A nanobody against a Salinisphaera DUF4168 domain-containing protein

The target, a DUF4168 domain-containing protein from Salinisphaera or one domain of it: MALAAIAFSATTANAQGAAAGGADQQEAQQLMQQYRQKASRLQQIHKETIEANPELATQQEEFEKKVRQAVEDEGYDVEQGQQRVQELAQKMQSGDLDQSERKAVMQDFQAERQEMTQARNKVMQKPEIQSAGQQLQEDTLAAMKKQNSNTQDLLDEMDSLRSELQSKMPQSGQAPAPGQSPGSG

The starting nanobody: QVQLQESGGGLVQPGGSLRLSCAASGFTSSSYVMGWFRQAPGKEREFVAASSSSGLNTNYADSVKGRFTISTDNAKNTVYLQMNSLNSGDTAVYYCAAEPYSGFPFKSSFFFDYWGQGTQVTVSS

Structure prediction before any mutation:
Amino acid sequence: MALAAIAFSATTANAQGAAAGGADQQEAQQLMQQYRQKASRLQQIHKETIEANPELATQQEEFEKKVRQAVEDEGYDVEQGQQRVQELAQKMQSGDLDQSERKAVMQDFQAERQEMTQARNKVMQKPEIQSAGQQLQEDTLAAMKKQNSNTQDLLDEMDSLRSELQSKMPQSGQAPAPGQSPGSG
Amino acid sequence: QVQLQESGGGLVQPGGSLRLSCAASGFTSSSYVMGWFRQAPGKEREFVAASSSSGLNTNYADSVKGRFTISTDNAKNTVYLQMNSLNSGDTAVYYCAAEPYSGFPFKSSFFFDYWGQGTQVTVSS
């Protein structure tokens, strides 16, 4: 189940619209404030849960190791790639490069970032990686429910708020158009 | 394309507090993660904190646990880092980062595609 994020990209583009939007926009702002308050409480419960359950912290680290190993099995050396990116970033920040050298370092940096992204994206699409991530989420949520009995109520309330927000802002909350960057801002 | 804009850095005395903000745009998935990394001069960039967009999953570096708190404001697509009890070891450039695919707050910078330009935090007596 996707926790359907509230897609607000179009509604946040116009401060005049917020002032002129009438009752529906004020209701949406109040619902969003309630959503944020409940999300903050869940974040605190999660933090407390991980602190109280070190095996979950270990499981988080093991999942990250599993993903890293899968990337290396695809032929990308994660540690070397991170070191290379860091070295190139340091060169760009040093201030000792002329304009031509800075362009060359930037090109190398971007090429390495693109290779990293391609390797990671292949791995994150694998069913066994997605299943392991889902299992970690399920185990974490189960532990949160045991840690704090309000957890399920908070989740249910956030789902209700999300649904109500989507019904009040559907024209701007439509799933983001492919390739449309909110970068008109 | 995801774009990130940090703000809130500055000069602060030891024991003081700062709040960093990072406004984001361009997410196409509900399963994104935003977080913070930092880099002191001559040091490697290190993980500070990250949170999923829902707030259900957070992760913190051991060095900041109990002092720093990450939070999100989905109405503004903004992540915050509240930094309390600052000491000289916290002096660094702080970078906002985003990962739009998994919803899991990985600690390694390898998993984050998008980066801000950084904001300087200086803790000096």

The site is largely helical. The nanobody's CDR2 sits by target Leu42 and His46, while CDR3 lays aromatic rings against target Phe63, Val67, Met116 and Met124, among polar neighbors such as Glu64, Gln82 and Arg120. Numbering runs sequentially along each chain, not by an antibody scheme.

All structures and binding outcomes here are computed, with no experiment behind them. Each step makes replacements in the reference, the best nanobody so far.

Step 1. Asn57 in CDR2 grazes target His46, Gln137 and Thr140. What does Asn57→Thr do?

Result: Predicted binding is reduced, so Asn57 stays. No reliable pose emerges to explain why.

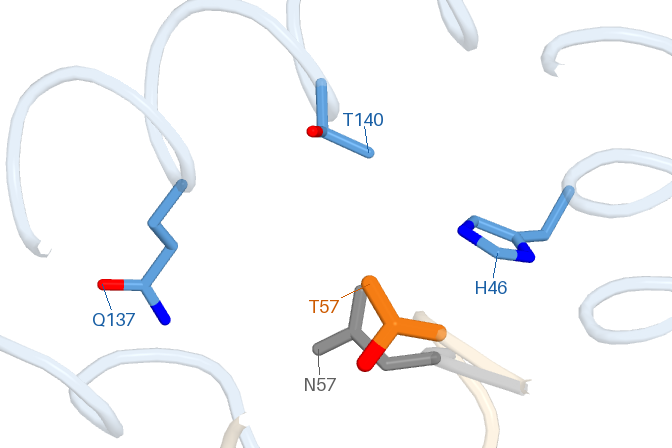
Asn57→Thr, with the old side chain gray, the new one orange, and target His46, Gln137 and Thr140 blue. Only one of the repeated predictions is pictured each time, with dashes for its possible hydrogen bonds; some don't hold up in repeat predictions, and the text doesn't count them.

Step 2. Pro105 in CDR3 makes no consistent target contact. How does Pro105→Gly fare?

Result: It is predicted to strengthen binding and is kept. Gly105 only brushes target Gln60, but the pose shifts: binder Tyr101 gains packing against target Arg120 and Met124 and a hydrogen bond to Asn121, while binder Thr58 loses its bond to target His46. Glycine's flexibility may let the loop settle better.

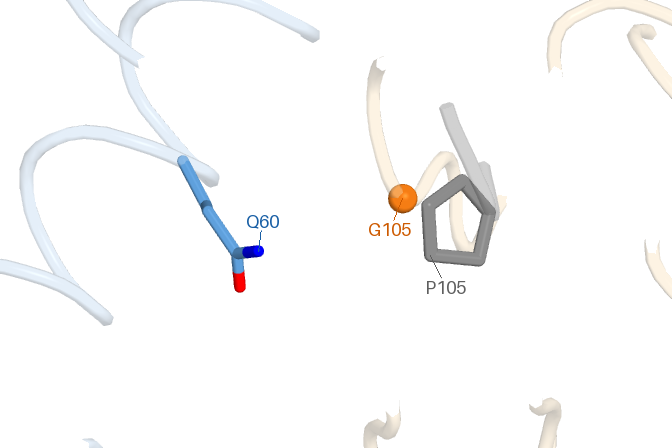
Pro105→Gly beside target Gln60.

Step 3. In CDR3, Ser108 hydrogen-bonds to target Gln82 and has a backbone bond to Glu64, while Phe112 grazes target Arg120. What follows from Ser108→Ala with Phe112→Leu?

Result: Predicted binding is greatly reduced, with no dependable pose. Losing serine's hydroxyl may matter, but neither replacement is tested alone.

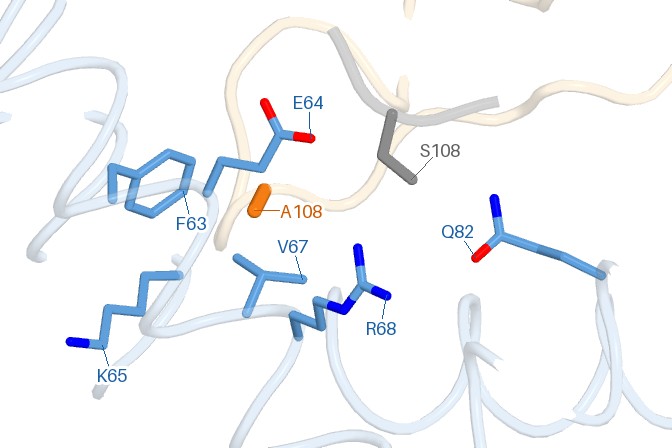
Ser108→Ala overlaid on the earlier pose, near target Glu64, Arg68 and Gln82.

Step 4. Ser31 in CDR1 has no stable contact, while Phe110 in CDR3 nestles among target Val71, Tyr76, Val78, Gln82, Met116 and Arg120. What about Ser31→Gly with Phe110→Tyr?

Result: The variant is predicted to bind far worse and cannot be placed reliably. A hydroxyl may suit this largely nonpolar pocket poorly, though the glycine could also contribute.

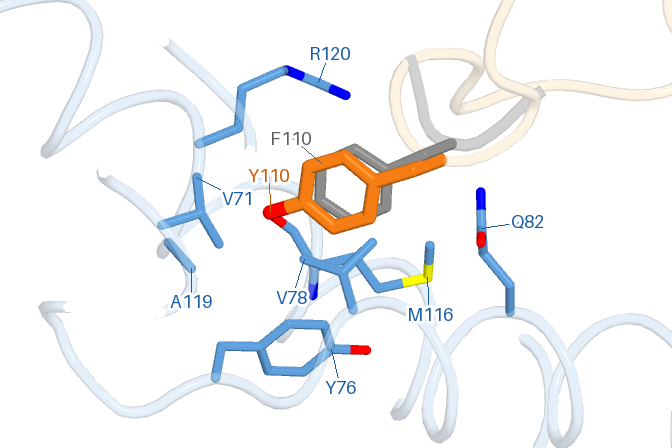
Phe110→Tyr among target Val71, Tyr76, Val78 and Met116.

Step 5. Ser29 in CDR1 skims target Gln174 and Ala175, and Ser108 bonds to target Glu64 and Gln82. How do Ser29→Val and Ser108→Lys fare together?

Result: They are predicted to weaken binding sharply, leaving the pose uncertain. Both pairs that remove Ser108 do badly, suggesting, without proving, that a small polar residue belongs there.

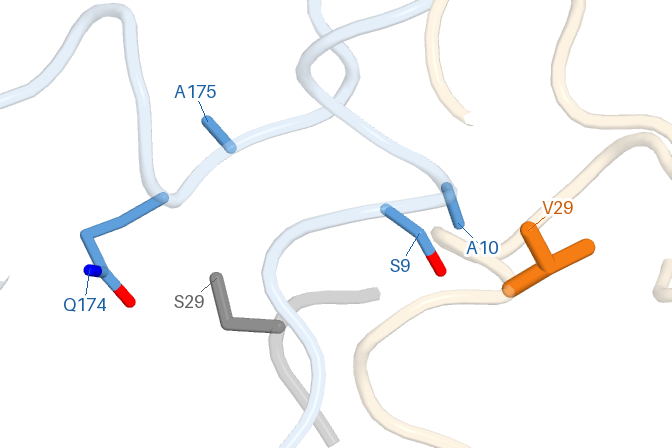
Ser29→Val overlaid on the earlier pose, near target Ser9, Ala10, Gln174 and Ala175.

Step 6. Leu56 in CDR2 rests against target Leu42, Met144 and Leu155, with a backbone hydrogen bond to His46. What does Leu56→Val do?

Result: Predicted binding is much reduced, and no clear pose forms. The shorter, beta-branched valine probably cannot reach as far into this hydrophobic patch.

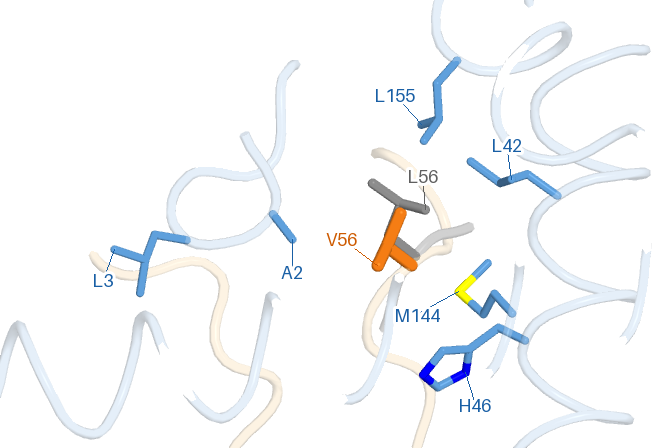
Leu56→Val with target Leu42, His46, Met144 and Leu155.

Step 7. Phe111 in CDR3 lies against target Glu64, Val67 and Arg120. What is the effect of Phe111→Glu?

Result: The nanobody is predicted to bind far worse, with no settled placement. Glutamate could in principle pair with target Arg120, but lost ring packing and repulsion from Glu64 likely outweigh that.

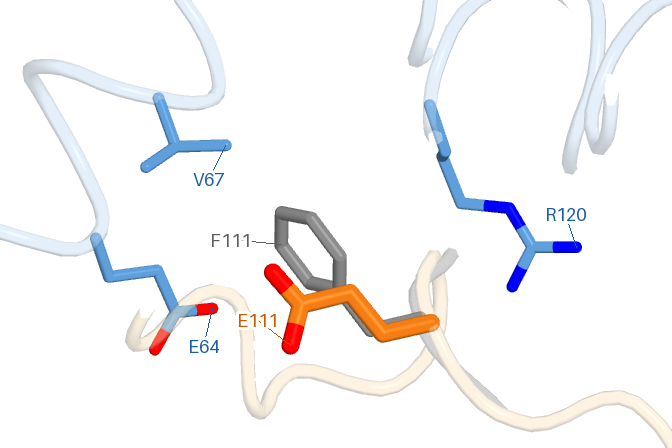
Phe111→Glu overlaid on the earlier pose, with target Glu64, Val67 and Arg120.

Step 8. Phe104 in CDR3 contacts target Phe63, Met124 and Gly133. How does Phe104→Ala fare?

Result: Predicted binding is greatly reduced, and the pose is unresolved. A methyl group presumably cannot replace the ring's nonpolar contact.

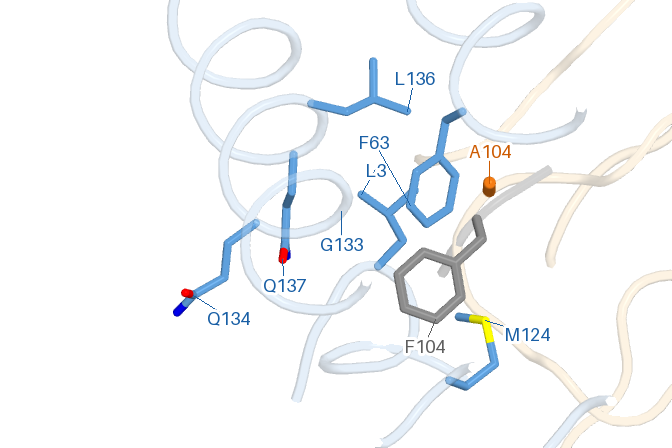
Phe104→Ala near target Phe63, Met124 and Gly133.

Step 9. Leu56 meets target Leu42, Met144 and Leu155, and Phe106 in CDR3 covers target Phe63, Glu64, Val67 and Met124. What comes of Leu56→Val with Phe106→Leu?

Result: The pair is predicted to weaken binding severely and gives no trustworthy pose. Val56 alone already does that, so the effect of Leu106 is unknown.

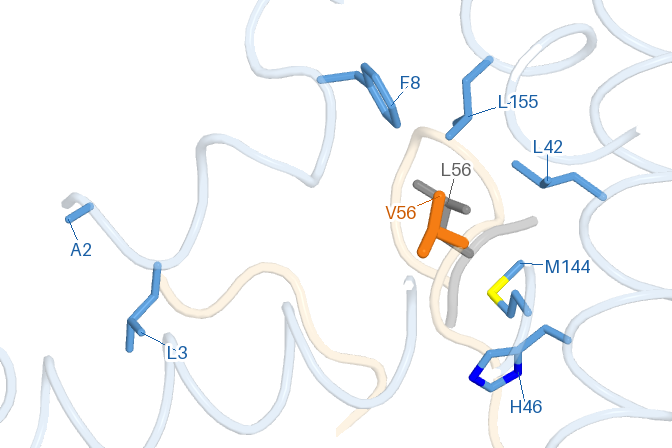
Leu56→Val among target Phe8, Leu42, Met144 and Leu155.

Step 10. Phe110 occupies the pocket lined by target Val71, Val78 and Met116, with a backbone bond to Arg120. What does Phe110→Arg do?

Result: Predicted binding is sharply reduced, without a credible pose. As with tyrosine, the likely problem is polarity in a greasy pocket, here a full charge.

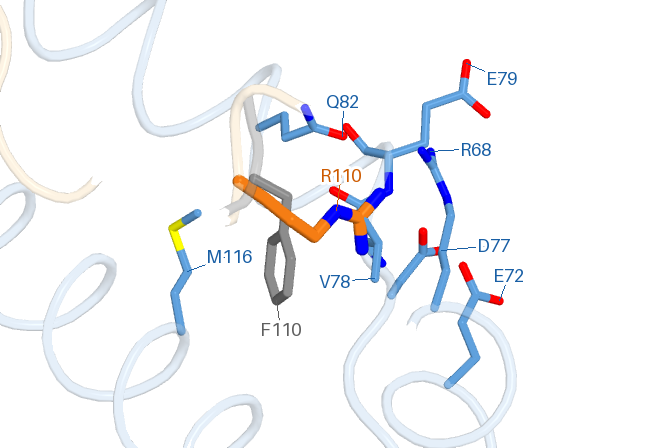
Phe110→Arg overlaid on the earlier pose, near target Arg68, Val78, Gln82 and Met116.

Step 11. Asn57 now lightly touches target His46 and Gln60. How does Asn57→Thr fare in the current reference?

Result: Predicted binding is improved, and Thr57 is carried forward. It only grazes target His46, but the pose shifts and binder Thr58 packs against that histidine. Only Gly105 distinguishes this from step 1, so a change in one loop appears to alter what suits another.

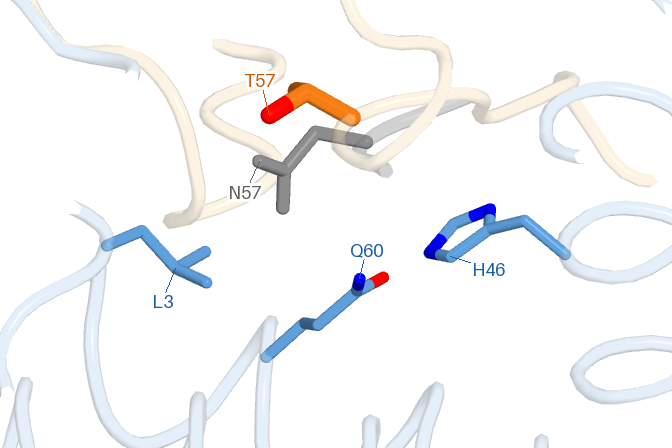
Asn57→Thr with target Leu3, His46 and Gln60.

Step 12. Phe111 rests on target Glu64, Val67 and Arg120, and Phe112 now has a backbone bond to target Arg113. What about Phe111→Glu with Phe112→Leu?

Result: This variant is predicted to bind much worse, and its placement is uncertain. Glu111 could account for that, as in step 7, leaving Leu112's role open.

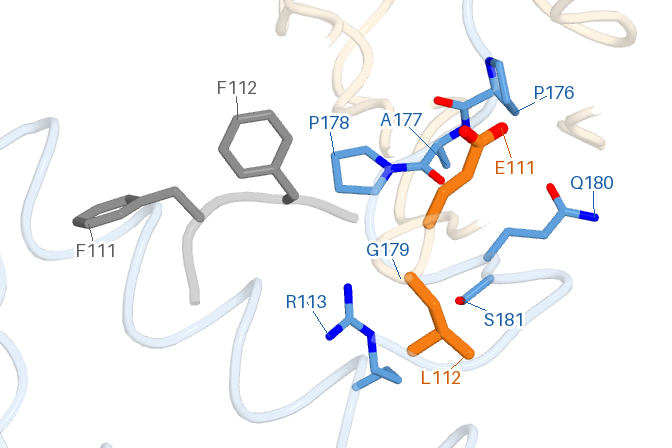
Phe112→Leu and Phe111→Glu overlaid on the earlier pose, with target Arg113 and Pro176 through Ser181.

Step 13. Gly55 in CDR2 skims target Ala39, Leu42, Gln43 and His46. What does Gly55→Ala do?

Result: Predicted binding is essentially unchanged, and the reference keeps glycine. In a shifted pose, Ala55 packs against target Leu42 and Gln43, and binder Phe111 reaches target Arg68. Binder Thr58 and Asn59 lose contacts with target His46 and Gln60 respectively, so gains and losses may cancel.

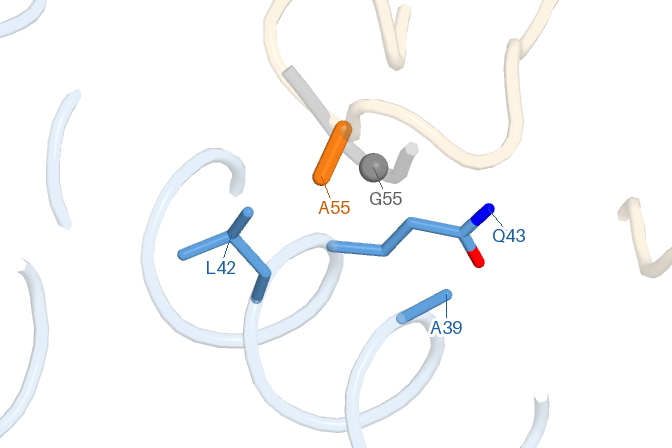
Gly55→Ala beside target Ala39, Leu42 and Gln43.

Step 14. Phe27 in CDR1 has no lasting contact, while Phe104 meets target Phe63, Met124, Gly133 and Gln137. How do Phe27→Ile and Phe104→Ile fare?

Result: Together they are predicted to weaken binding greatly. Ile27 still has no regular contact, and Ile104 packs only against target Leu3 and Phe63, although the shifted pose gives binder Gly105 a backbone bond to target Gln60. Losing the ring at 104 is a plausible cause, but Ile27 may contribute.

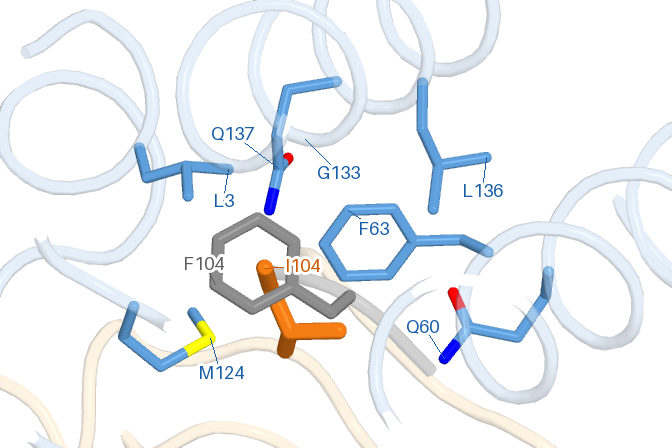
Phe104→Ile with target Leu3, Phe63, Met124, Gly133 and Gln137.

Step 15. Ser54 in CDR2 brushes target Tyr35, Ala39, Leu42 and Met158, and Glu99 in CDR3 has no stable contact. What follows from Ser54→Gly with Glu99→Gly?

Result: Predicted binding is improved, and both are kept. Gly54 just grazes target Ala39, and Gly99 has no regular partner. As the pose shifts, binder Leu56 gains target Ile6 and Ala39 but loses Met144 and its bond to His46. Binder Thr57 now packs against that histidine, while binder Ser51 loses its bond to target Gln43. Added flexibility may help the loops reseat, though neither replacement can be credited alone.

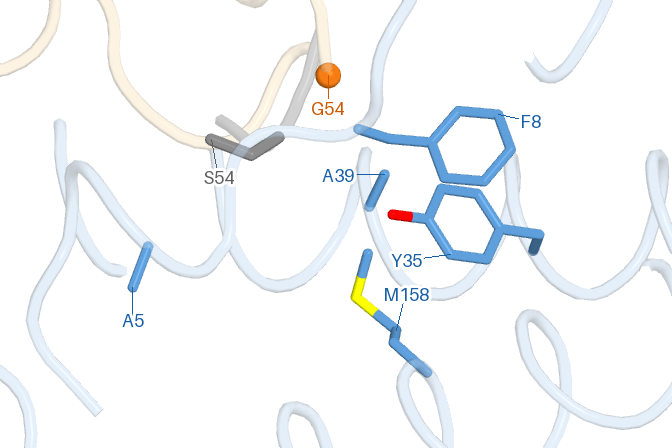
Ser54→Gly near target Tyr35, Ala39 and Met158.

Step 16. Phe104 now lies against target Phe63, Gly133, Leu136 and Gln137. What does Phe104→Ser do?

Result: It is predicted to weaken binding, so phenylalanine stays. Ser104 merely brushes target Gln60, Phe63, Leu136 and Gly183. In the shifted pose, binder Tyr101 gains a hydrogen bond to target Arg120, while binder Pro100 and Leu56 lose packing with target Arg120 and Ile6 respectively. Lost ring packing is again the likely cause, though the contacts do not explain why serine costs less than alanine does in an earlier reference.

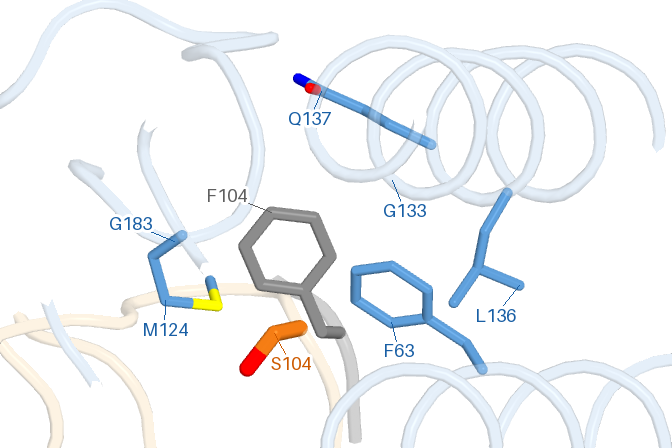
Phe104→Ser with target Phe63, Gly133, Leu136 and Gln137.

The best design comes from step 15 and is predicted to bind far better than the start, with a confidently modelled interface. It carries Ser54→Gly, Asn57→Thr, Glu99→Gly and Pro105→Gly.

Its sequence: QVQLQESGGGLVQPGGSLRLSCAASGFTSSSYVMGWFRQAPGKEREFVAASSSGGLTTNYADSVKGRFTISTDNAKNTVYLQMNSLNSGDTAVYYCAAGPYSGFGFKSSFFFDYWGQGTQVTVSS

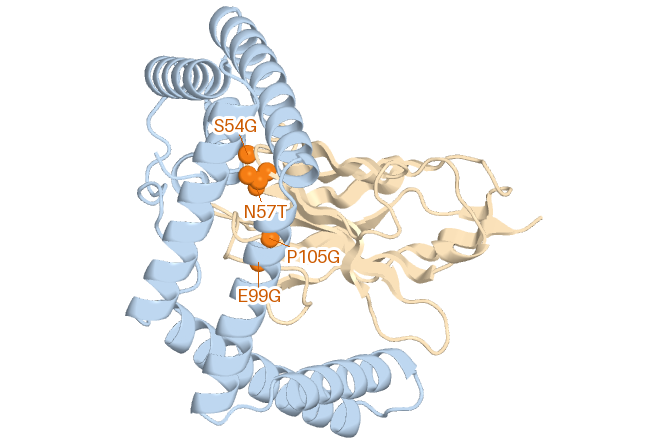
The final complex, with the target pale blue, the binder pale orange and side chains that differ from the start as orange spheres.

The predictions favor an aromatic, nonpolar CDR3: Phe104 against target Phe63 and Leu136, Phe110 among target Val71, Val78 and Met116, and Phe111 over target Val67 and Arg120. Binder Phe106 also packs there but is never tested alone. Around these rings, small polar Ser108 bonds to target Glu64, Arg68 and Gln82, while the untested Tyr101 bonds to target Asn121 and the untested Asp113 forms salt bridges with target Arg113 and Arg120.

In CDR2, the predictions favor leucine's hydrophobic reach at 56, and threonine at 57 once Gly105 is present. They also favor glycine at the lightly engaged position 105 and, as a pair, at 54 and 99. They disfavor shortening Leu56, removing the ring at 104, placing arginine at 110 or glutamate at 111, and, less certainly, adding a hydroxyl at 110 or replacing Ser108.